Q: The target is a bacterial uroporphyrinogen decarboxylase (URO-D) domain-containing protein: MAGDVYRPSGFWCPFFHYVADFFGMENYFVKMYTHPEVVHAVTRHVVDFHLEANRRFFAAAGDEIDAYFFGNDFGTQRGLLISREMMAEFIFPYFRQLTALAHESGYHVILHSCGSIYDVIPDLIDMGVDALHPLQARAANMEAERLAADFGGELAFIGGIDTQDLLVNGKPDDISADVERIKRLLGPRLVVSPSHEAVLPNVSPRNLLAMAQAARR

The starting nanobody, numbered sequentially rather than by an antibody scheme, is: EVQLVESGGGVVQPGGSLRLSCAASGFTFSKRNMSWVRQAPGKGPEWVSYIYYDGSLTRYADSVKGRFTISRDNSKNTLYLQMNSLRPEDTALYYCAKPTYRDYLGLFDLSSQGTLVTVSS

Predicted starting complex, target first:
């Protein structure tokens, strides 16, 4: 378990999104088939920049931080944006370089990836991801019960509280009950937080307080 | 506790066959990718083969392609390596392992005893 204050940091490096923006999303997926060498060259260029930036940052930061926190959204609500096989060719070789650098520097790795990423969680564990953020409770196959059963001994989790319905429309007692349910399912490897990084203005202060109070218990 | 227990090694003549097994416990085997790694006498570890958690993809080192076949039975929590047309250079201690990020650095986390394969006339 981390100390009294857990301090994630680092240059985020959403290289999947940067490369997709470079080509345009549809063209990116076409180029993976038609010009794989160009896709690799652009990806390598983007990732090499961030490896060097993070190498320098980690050397300066030393023990002032505890984790490398970065994001790449690989999923929609229903599944992966590209196949696991395409990820293995075009994403994973670069992804593991970033995670290796963080681990060699003494840090845990927290991945931000929205959507249904269930099918690649085993690969994320292999590549050195220590915690997933956020858990989108309503994305396909991302319910807490399934994640606990399949990965509870291998991976830590951040999030799990439904920001799309429960925090907006539920009552404080509903929030508290759900927090207790998620804590039972995921145990000590859970950090309770909203399932999205932004809390919308329509979430009542009472519901936010109920979540915070139940998390502290 | 994670446990990986290899078996099926032995002494064979060149051209022979062996089938290695690895019994896994202490983790959800059906949700982890798996590898075979070998270490010849006086040499560093060498990756041999890799299989996805659902069995849908396999990979092999060039030195063993066409001769070795990796497989898994998730209902028995068991990983297999079928080794055919064995050569003296296949002599090594064979380990099954869960892949880690360190594998791509040539640094393998080998926590099991392994099973010894000796190919000699």
């Amino acid at each position: 378990m981390a100390g009294d204050v857990y301090r994630p940091s680092g240059f985020w490096c959403p290289f999947f999104h940067y490369v997709a923006d470079f080509f345009g999303m549809e063209n990116y997926f076409v180029k993976m088939y038609t010009h794989p060498e160009v896709v690799h060259a652009v990806t390598r260029h983007v990732v090499d920049f961030h490896l060097e930036a993070n190498r320098r940052f980690f050397a300066a930061a030393g023990d002032e931080i505890d984790a490398y926190f970065f994001g790449n959204d690989f999923g929609t609500q229903r599944g992966l944006l590209i196949s696991r096989e395409m990820m293995a060719e075009f994403i994973f070789p670069y992804f593991r370089q970033l995670t290796a650098l963080a681990h060699e520097s003494g840090y845990h790795v927290i991945l931000h990836s929205c959507g249904s990423i269930y099918d690649v969680i085993p690969d994320l564990i292999d590549m050195g991801v220590d915690a997933l953020h956020p858990l989108q409770a309503r994305a396909a196959n991302m319910e807490a019960e399934r994640l606990a059963a399949d990965f509870g001994g291998e991976l830590a989790f951040i999030g799990g509280i439904d920001t799309q319905d429960l925090l907006v429309n539920g009552k404080p007692d509903d929030i508290s009950a759900d927090v207790e349910r998620i804590k039972r399912l995921l145990g000590p490897r859970l950090v309770v937080s909203p399932s999205h990084e932004a809390v919308l203005p329509n979430v009542s202060p009472r519901n936010l307080l109920a979540m915070a109070q139940a998390a502290r218990r | 506790e994670v446990q990986l227990v290899e078996s099926g090694g032995g002494v064979v003549q060149p051209g022979g066959s062996l089938r290695l097994s690895c019994a896994a416990s202490g983790f959800t085997f059906s949700k982890r990718n798996m590898s075979w790694v070998r270490q010849a006498p006086g040499k560093g570890p060498e990756w041999v083969s890799y299989i996805y958690y659902d069995g849908s993809l396999t990979r092999y080192a060039d030195s063993v392609k066409g001769r070795f076949t990796i497989s898994r039975d998730n209902s028995k929590n068991t990983l297999y390596l079928q080794m055919n047309s064995l050569r003296p250079e296949d002599t090594a201690l064979y380990y099954c392992a869960k892949p880690t990020y360190r594998d791509y650095l040539g640094l393998f986390d080998l926590s099991s005893q392994g099973t010894l394969v000796t190919v000699s006339s």

A: All structures and binding effects here are predicted by computation, not measured.

Q: What does p.Asn33Leu/p.Tyr53Leu/p.Tyr101Leu do to the nanobody?

A: It brings a large predicted loss. Originally, Asn33 hydrogen-bonds to target Asp123 and Asp126, Tyr53 rests against target Arg84 and Pro122, and Tyr101 covers target Ala100, His103 and Met127. The variant cannot be placed reliably, perhaps because leucine offers neither a polar tip nor a broad ring.

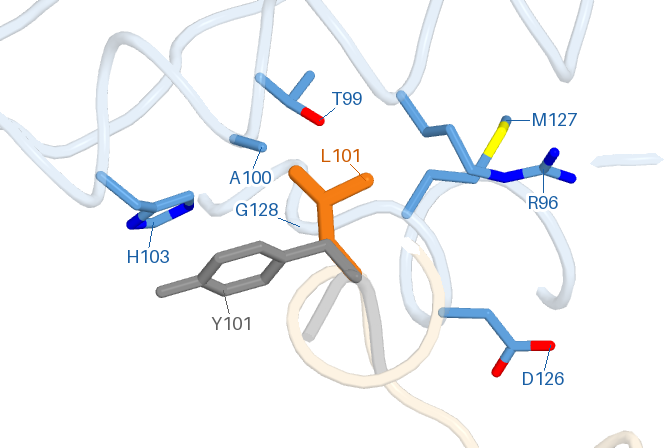
Nanobody p.Tyr101Leu is overlaid on the earlier pose, old side chain gray and new orange, with target residues including Ala100, His103 and Met127 in blue. Here and below, any dashes link polar atoms that lie close in one sampled model; the discussion ignores those that don't recur across predictions.

Q: What about p.Asn33Lys/p.Tyr50Ser/p.Tyr52Trp?

A: This is predicted to be severely damaging and gives no dependable binding geometry. Lysine might seem suited to target Asp123 and Asp126, but could be too long to replace Asn33's hydrogen bonds. Tyr50 only grazes those aspartates and Tyr52 lies against target Arg84; replacing either may also contribute.

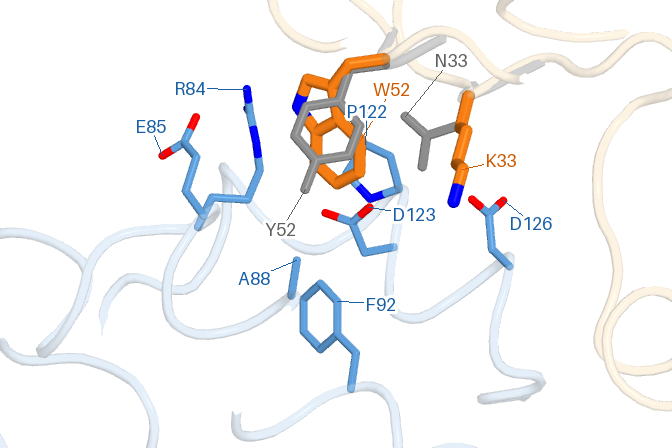
Changes p.Tyr52Trp/p.Asn33Lys are overlaid on the earlier pose near target Arg84, Asp123 and Asp126.

Q: How does p.Arg32Trp/p.Tyr53Trp fare?

A: It is expected to be a much weaker binder, and its placement is uncertain. Arg32 forms salt bridges with target Asp126 and Glu154, which neutral tryptophan cannot reproduce. The larger ring at 53 may also fit poorly beside target Pro122.

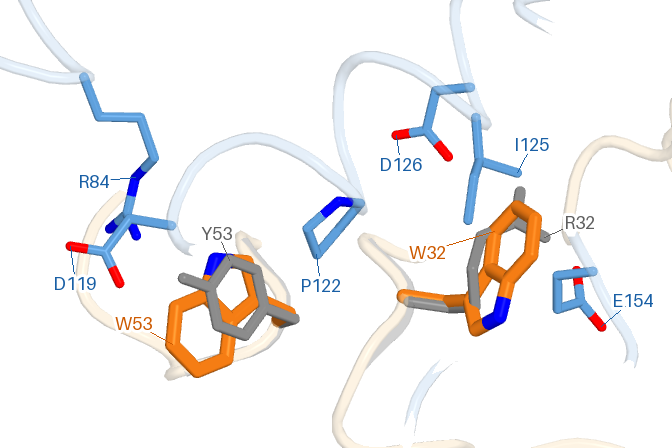
Changes p.Arg32Trp/p.Tyr53Trp are overlaid on the earlier pose near target Pro122, Asp126 and Glu154.

Q: And p.Tyr53His/p.Thr100Gly/p.Tyr104Gly?

A: Another large predicted loss leaves the starting sequence as the working design. No trustworthy complex emerges. Glycine removes the Tyr104 ring that leans on target Arg96, and two glycines could loosen the binding loop, although Thr100 itself hardly meets the target. Histidine's share is unclear from this round.

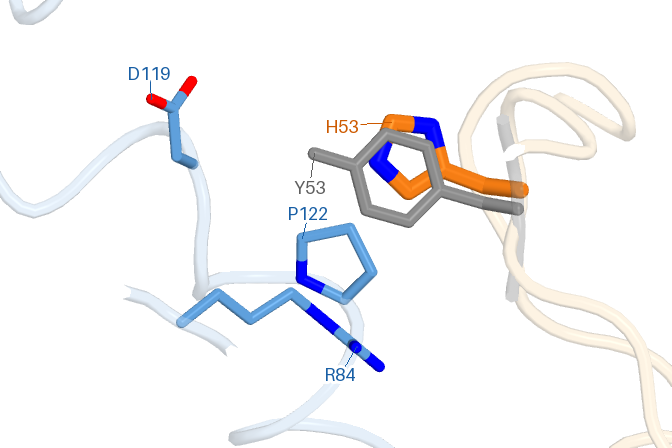
Change p.Tyr53His appears with target Arg84, Asp119 and Pro122.

Q: What comes of p.Ser56Tyr/p.Tyr101Trp?

A: It gives a predicted gain and becomes the working design. Position 56 trades a hydrogen bond to target Arg84 for packing against Arg84 and Glu85. Trp101 keeps tyrosine's contacts, including a backbone-to-backbone hydrogen bond with target Asp126, and extends to target Glu104 and Gly128. Larger rings plausibly cover this mostly helical surface better, though neither change can be credited alone.

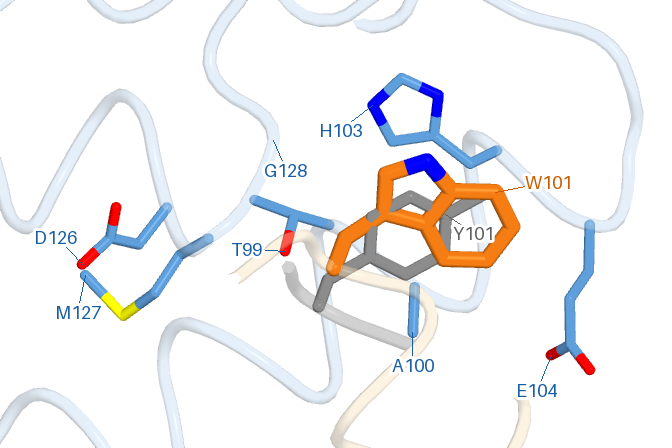
Change p.Tyr101Trp appears with target Ala100, His103, Glu104 and Gly128.

Q: What happens with p.Tyr52Phe?

A: The predicted loss is large. Phe52 still meets target Arg84 but loses tyrosine's contact with target Asp123. Only a hydroxyl is removed, which suggests that this polar group matters beside the carboxylate.

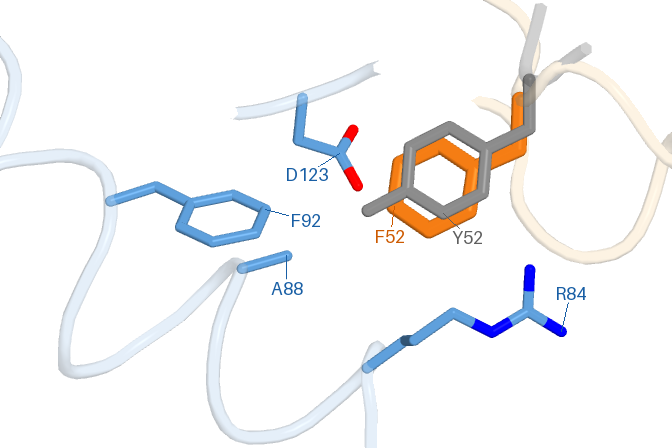
Change p.Tyr52Phe is shown beside target Arg84 and Asp123.

Q: How about p.Tyr56Ser/p.Trp101Tyr/p.Leu107Glu?

A: This is expected to be a weaker binder. The two reversions give up packing against target Arg84, Glu85, Glu104 and Gly128. Like leucine, Glu107 makes no lasting target contact, and its effect cannot be separated from theirs.

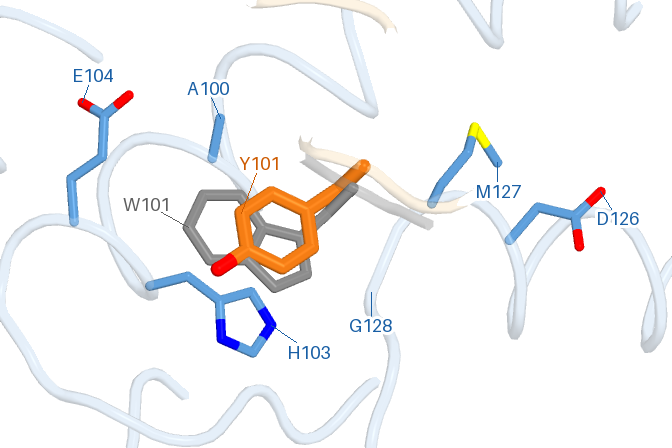
Change p.Trp101Tyr is shown with target His103, Glu104 and Gly128.

Q: What does p.Leu105Tyr do?

A: It is predicted to be tolerated, with essentially no difference, and is not kept. Leucine touches target Glu104; tyrosine adds a hydrogen bond there and reaches target Ala100. Meanwhile, nanobody Trp101 loses contact with target Met127, possibly offsetting those additions.

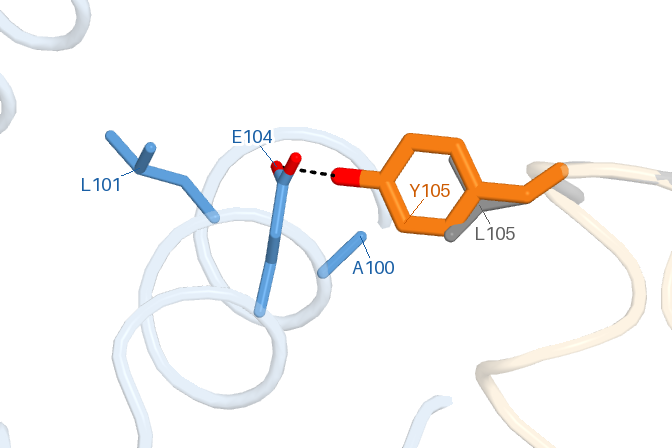
Change p.Leu105Tyr appears beside target Ala100, Leu101 and Glu104.

Q: And p.Tyr53His on its own?

A: It is predicted to be damaging. In the working design, Tyr53 hydrogen-bonds to target Arg84 and the backbone of target Asp119. Histidine stays against target Pro122 but makes neither bond, probably because it is shorter. Nanobody Tyr56 also parts from target Arg84.

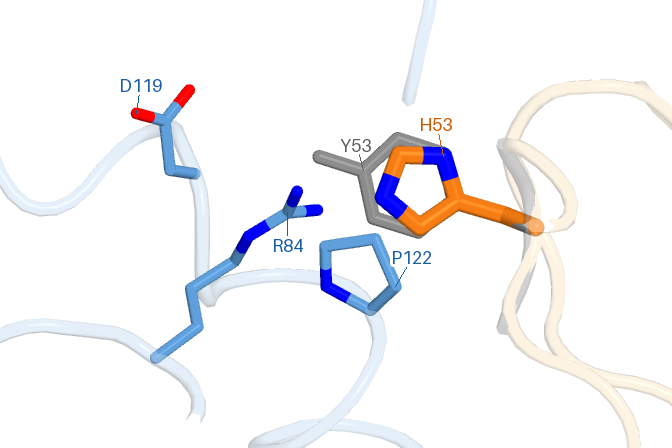
Change p.Tyr53His is drawn among target Arg84, Asp119 and Pro122.

Q: What follows from p.Lys31Met/p.Asp54Tyr?

A: A much weaker binder is expected. Met31 preserves packing against target Asp150 and Phe151 but loses lysine's hydrogen bond to target Tyr118. Tyr54 forfeits aspartate's salt bridge to target Arg84, which also loses its contacts with nanobody Tyr53 and Tyr56. Disruption of that cluster is a plausible cause, though both changes may matter.

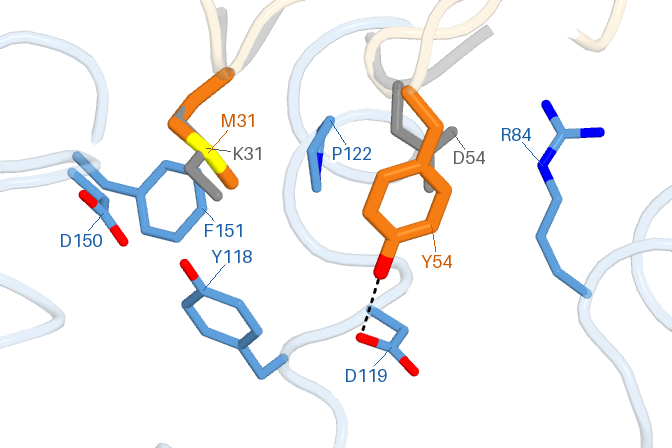
Changes p.Lys31Met/p.Asp54Tyr appear with target Arg84, Tyr118, Asp150 and Phe151.

Q: How does p.Tyr53Val/p.Tyr56Leu compare?

A: It yields a predicted loss. Val53 retains contact with target Pro122 but neither hydrogen bond, and Leu56 no longer engages target Arg84 or Glu85. The salt bridge from nanobody Asp54 disappears too, suggesting that the tyrosines help position target Arg84.

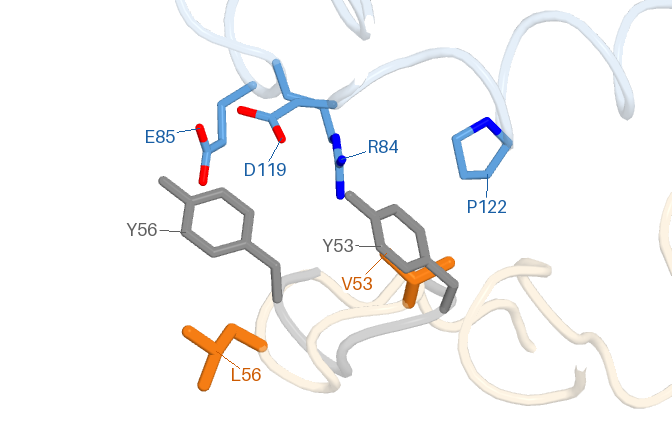
Changes p.Tyr53Val/p.Tyr56Leu are shown near target Arg84, Glu85 and Pro122.

Q: What about p.Tyr52Lys/p.Tyr53Arg/p.Arg59Lys?

A: This is predicted to be highly damaging, with no reliable placement on the target. Two rings that contact target Arg84 become positively charged side chains, which might repel it. Nanobody Arg59 only brushes target Ala88, so its replacement seems a less likely cause.

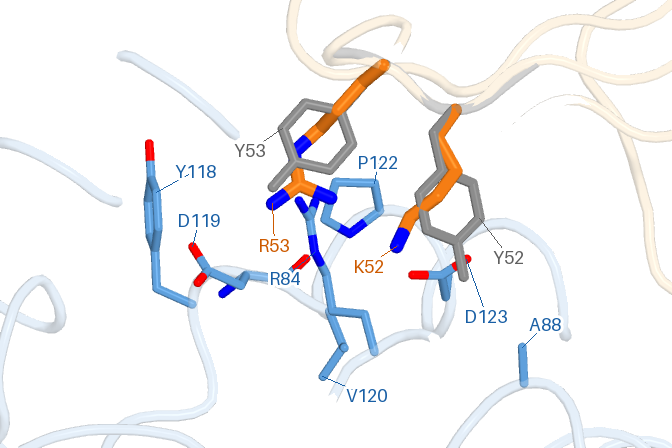
Changes p.Tyr53Arg/p.Tyr52Lys are overlaid on the earlier pose near target Arg84, Asp119 and Asp123.

Q: What is the result of p.Leu105Tyr/p.Leu107Arg/p.Phe108Tyr?

A: The combination is predicted to be advantageous and becomes the working design. Tyr105 keeps leucine's contact with target Glu104, adding packing against target Ala100 and a hydrogen bond to its backbone. Arg107 forms a salt bridge with target Glu104, whereas leucine had no steady partner. Position 108 has none before or after. Since p.Leu105Tyr alone is neutral, the salt bridge is an appealing explanation, but no round isolates it.

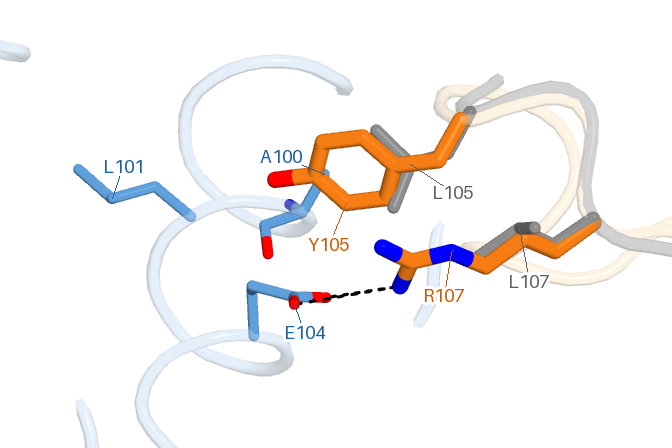
Changes p.Leu105Tyr/p.Leu107Arg appear with target Ala100, Leu101 and Glu104.

Q: And p.Thr28Asn?

A: This is expected to be a stronger binder, and the change is carried forward. Threonine only skims target Ala149 and Asp150, while asparagine hydrogen-bonds to the Asp150 backbone. Its amide probably supplies reach that threonine's hydroxyl lacks.

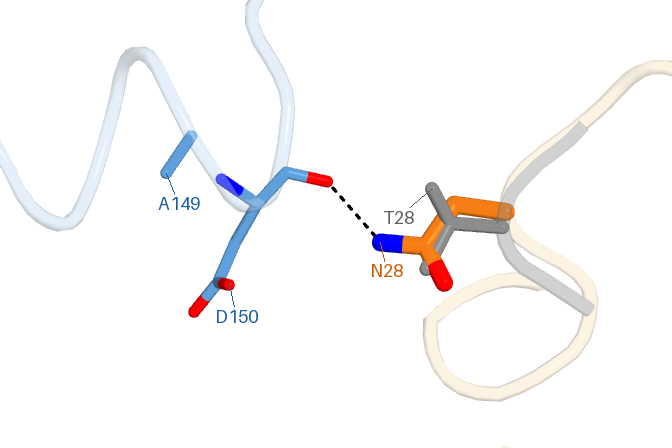
Change p.Thr28Asn is shown beside target Ala149 and Asp150.

Q: What does p.Asn28Thr/p.Trp101Tyr/p.Tyr105Leu do?

A: It produces a large predicted loss, so the working design stands. The hydrogen bonds to the backbones of target Asp150 and Ala100 vanish. Tyr101 regains target Met127 but loses Ala100, Glu104 and Gly128, and nanobody Tyr104 separates from target Gln97 and Ala100. The loop's aromatic residues may therefore support one another.

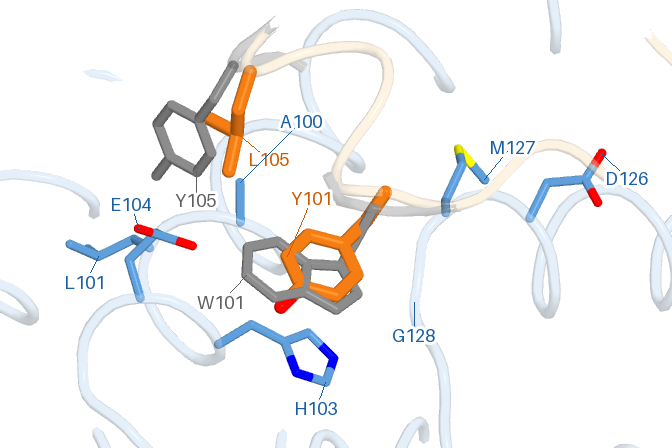
Changes p.Trp101Tyr/p.Tyr105Leu appear with target Ala100, Glu104, Met127 and Gly128.

Q: Which design is best overall?

A: The one carrying p.Thr28Asn/p.Ser56Tyr/p.Tyr101Trp/p.Leu105Tyr/p.Leu107Arg/p.Phe108Tyr, which is expected to be a much stronger binder than the start and has a confidently modelled interface. Its sequence is: EVQLVESGGGVVQPGGSLRLSCAASGFNFSKRNMSWVRQAPGKGPEWVSYIYYDGYLTRYADSVKGRFTISRDNSKNTLYLQMNSLRPEDTALYYCAKPTWRDYYGRYDLSSQGTLVTVSS

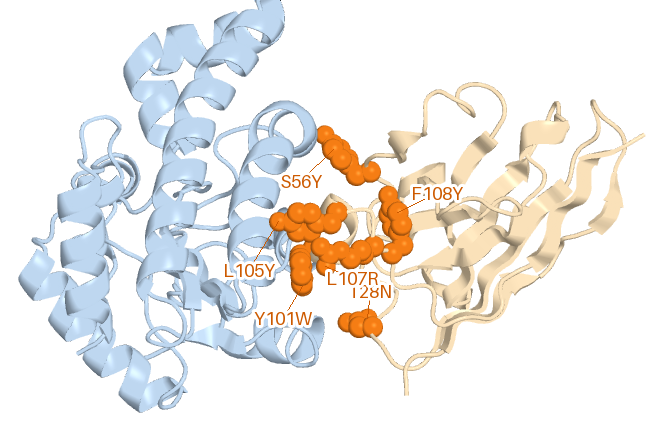
The whole final complex shows the target in pale blue and the nanobody in pale orange, with side chains that differ from the start as orange spheres.

Q: What does this target want from a binder?

A: Around target Arg84, the predictions favor an acidic residue among tyrosines: nanobody Asp54 with Tyr52, Tyr53 and Tyr56. Single changes support Tyr53 and Tyr52, which hydrogen-bonds to target Asp123 in the final model.

Along the target's acidic surface, they favor hydrogen-bond donors and well-placed positive charges. Nanobody Asn33 meets target Asp123 and Asp126, Arg32 pairs with target Asp126 and Glu154, Lys31 bonds to target Tyr118, and Asn28 reaches the backbone of target Asp150. Of these, only position 28 is changed alone.

Against the target helix bearing Arg96, Ala100 and Glu104, they favor broad rings at nanobody Trp101, Tyr104 and Tyr105, with Arg107 supplying a complementary charge. They disfavor removing the Tyr52 hydroxyl or shortening Tyr53, as well as combinations that swap interface rings for aliphatic side chains or glycine, replace salt bridges with bulky aromatics, or put positive charges beside target Arg84.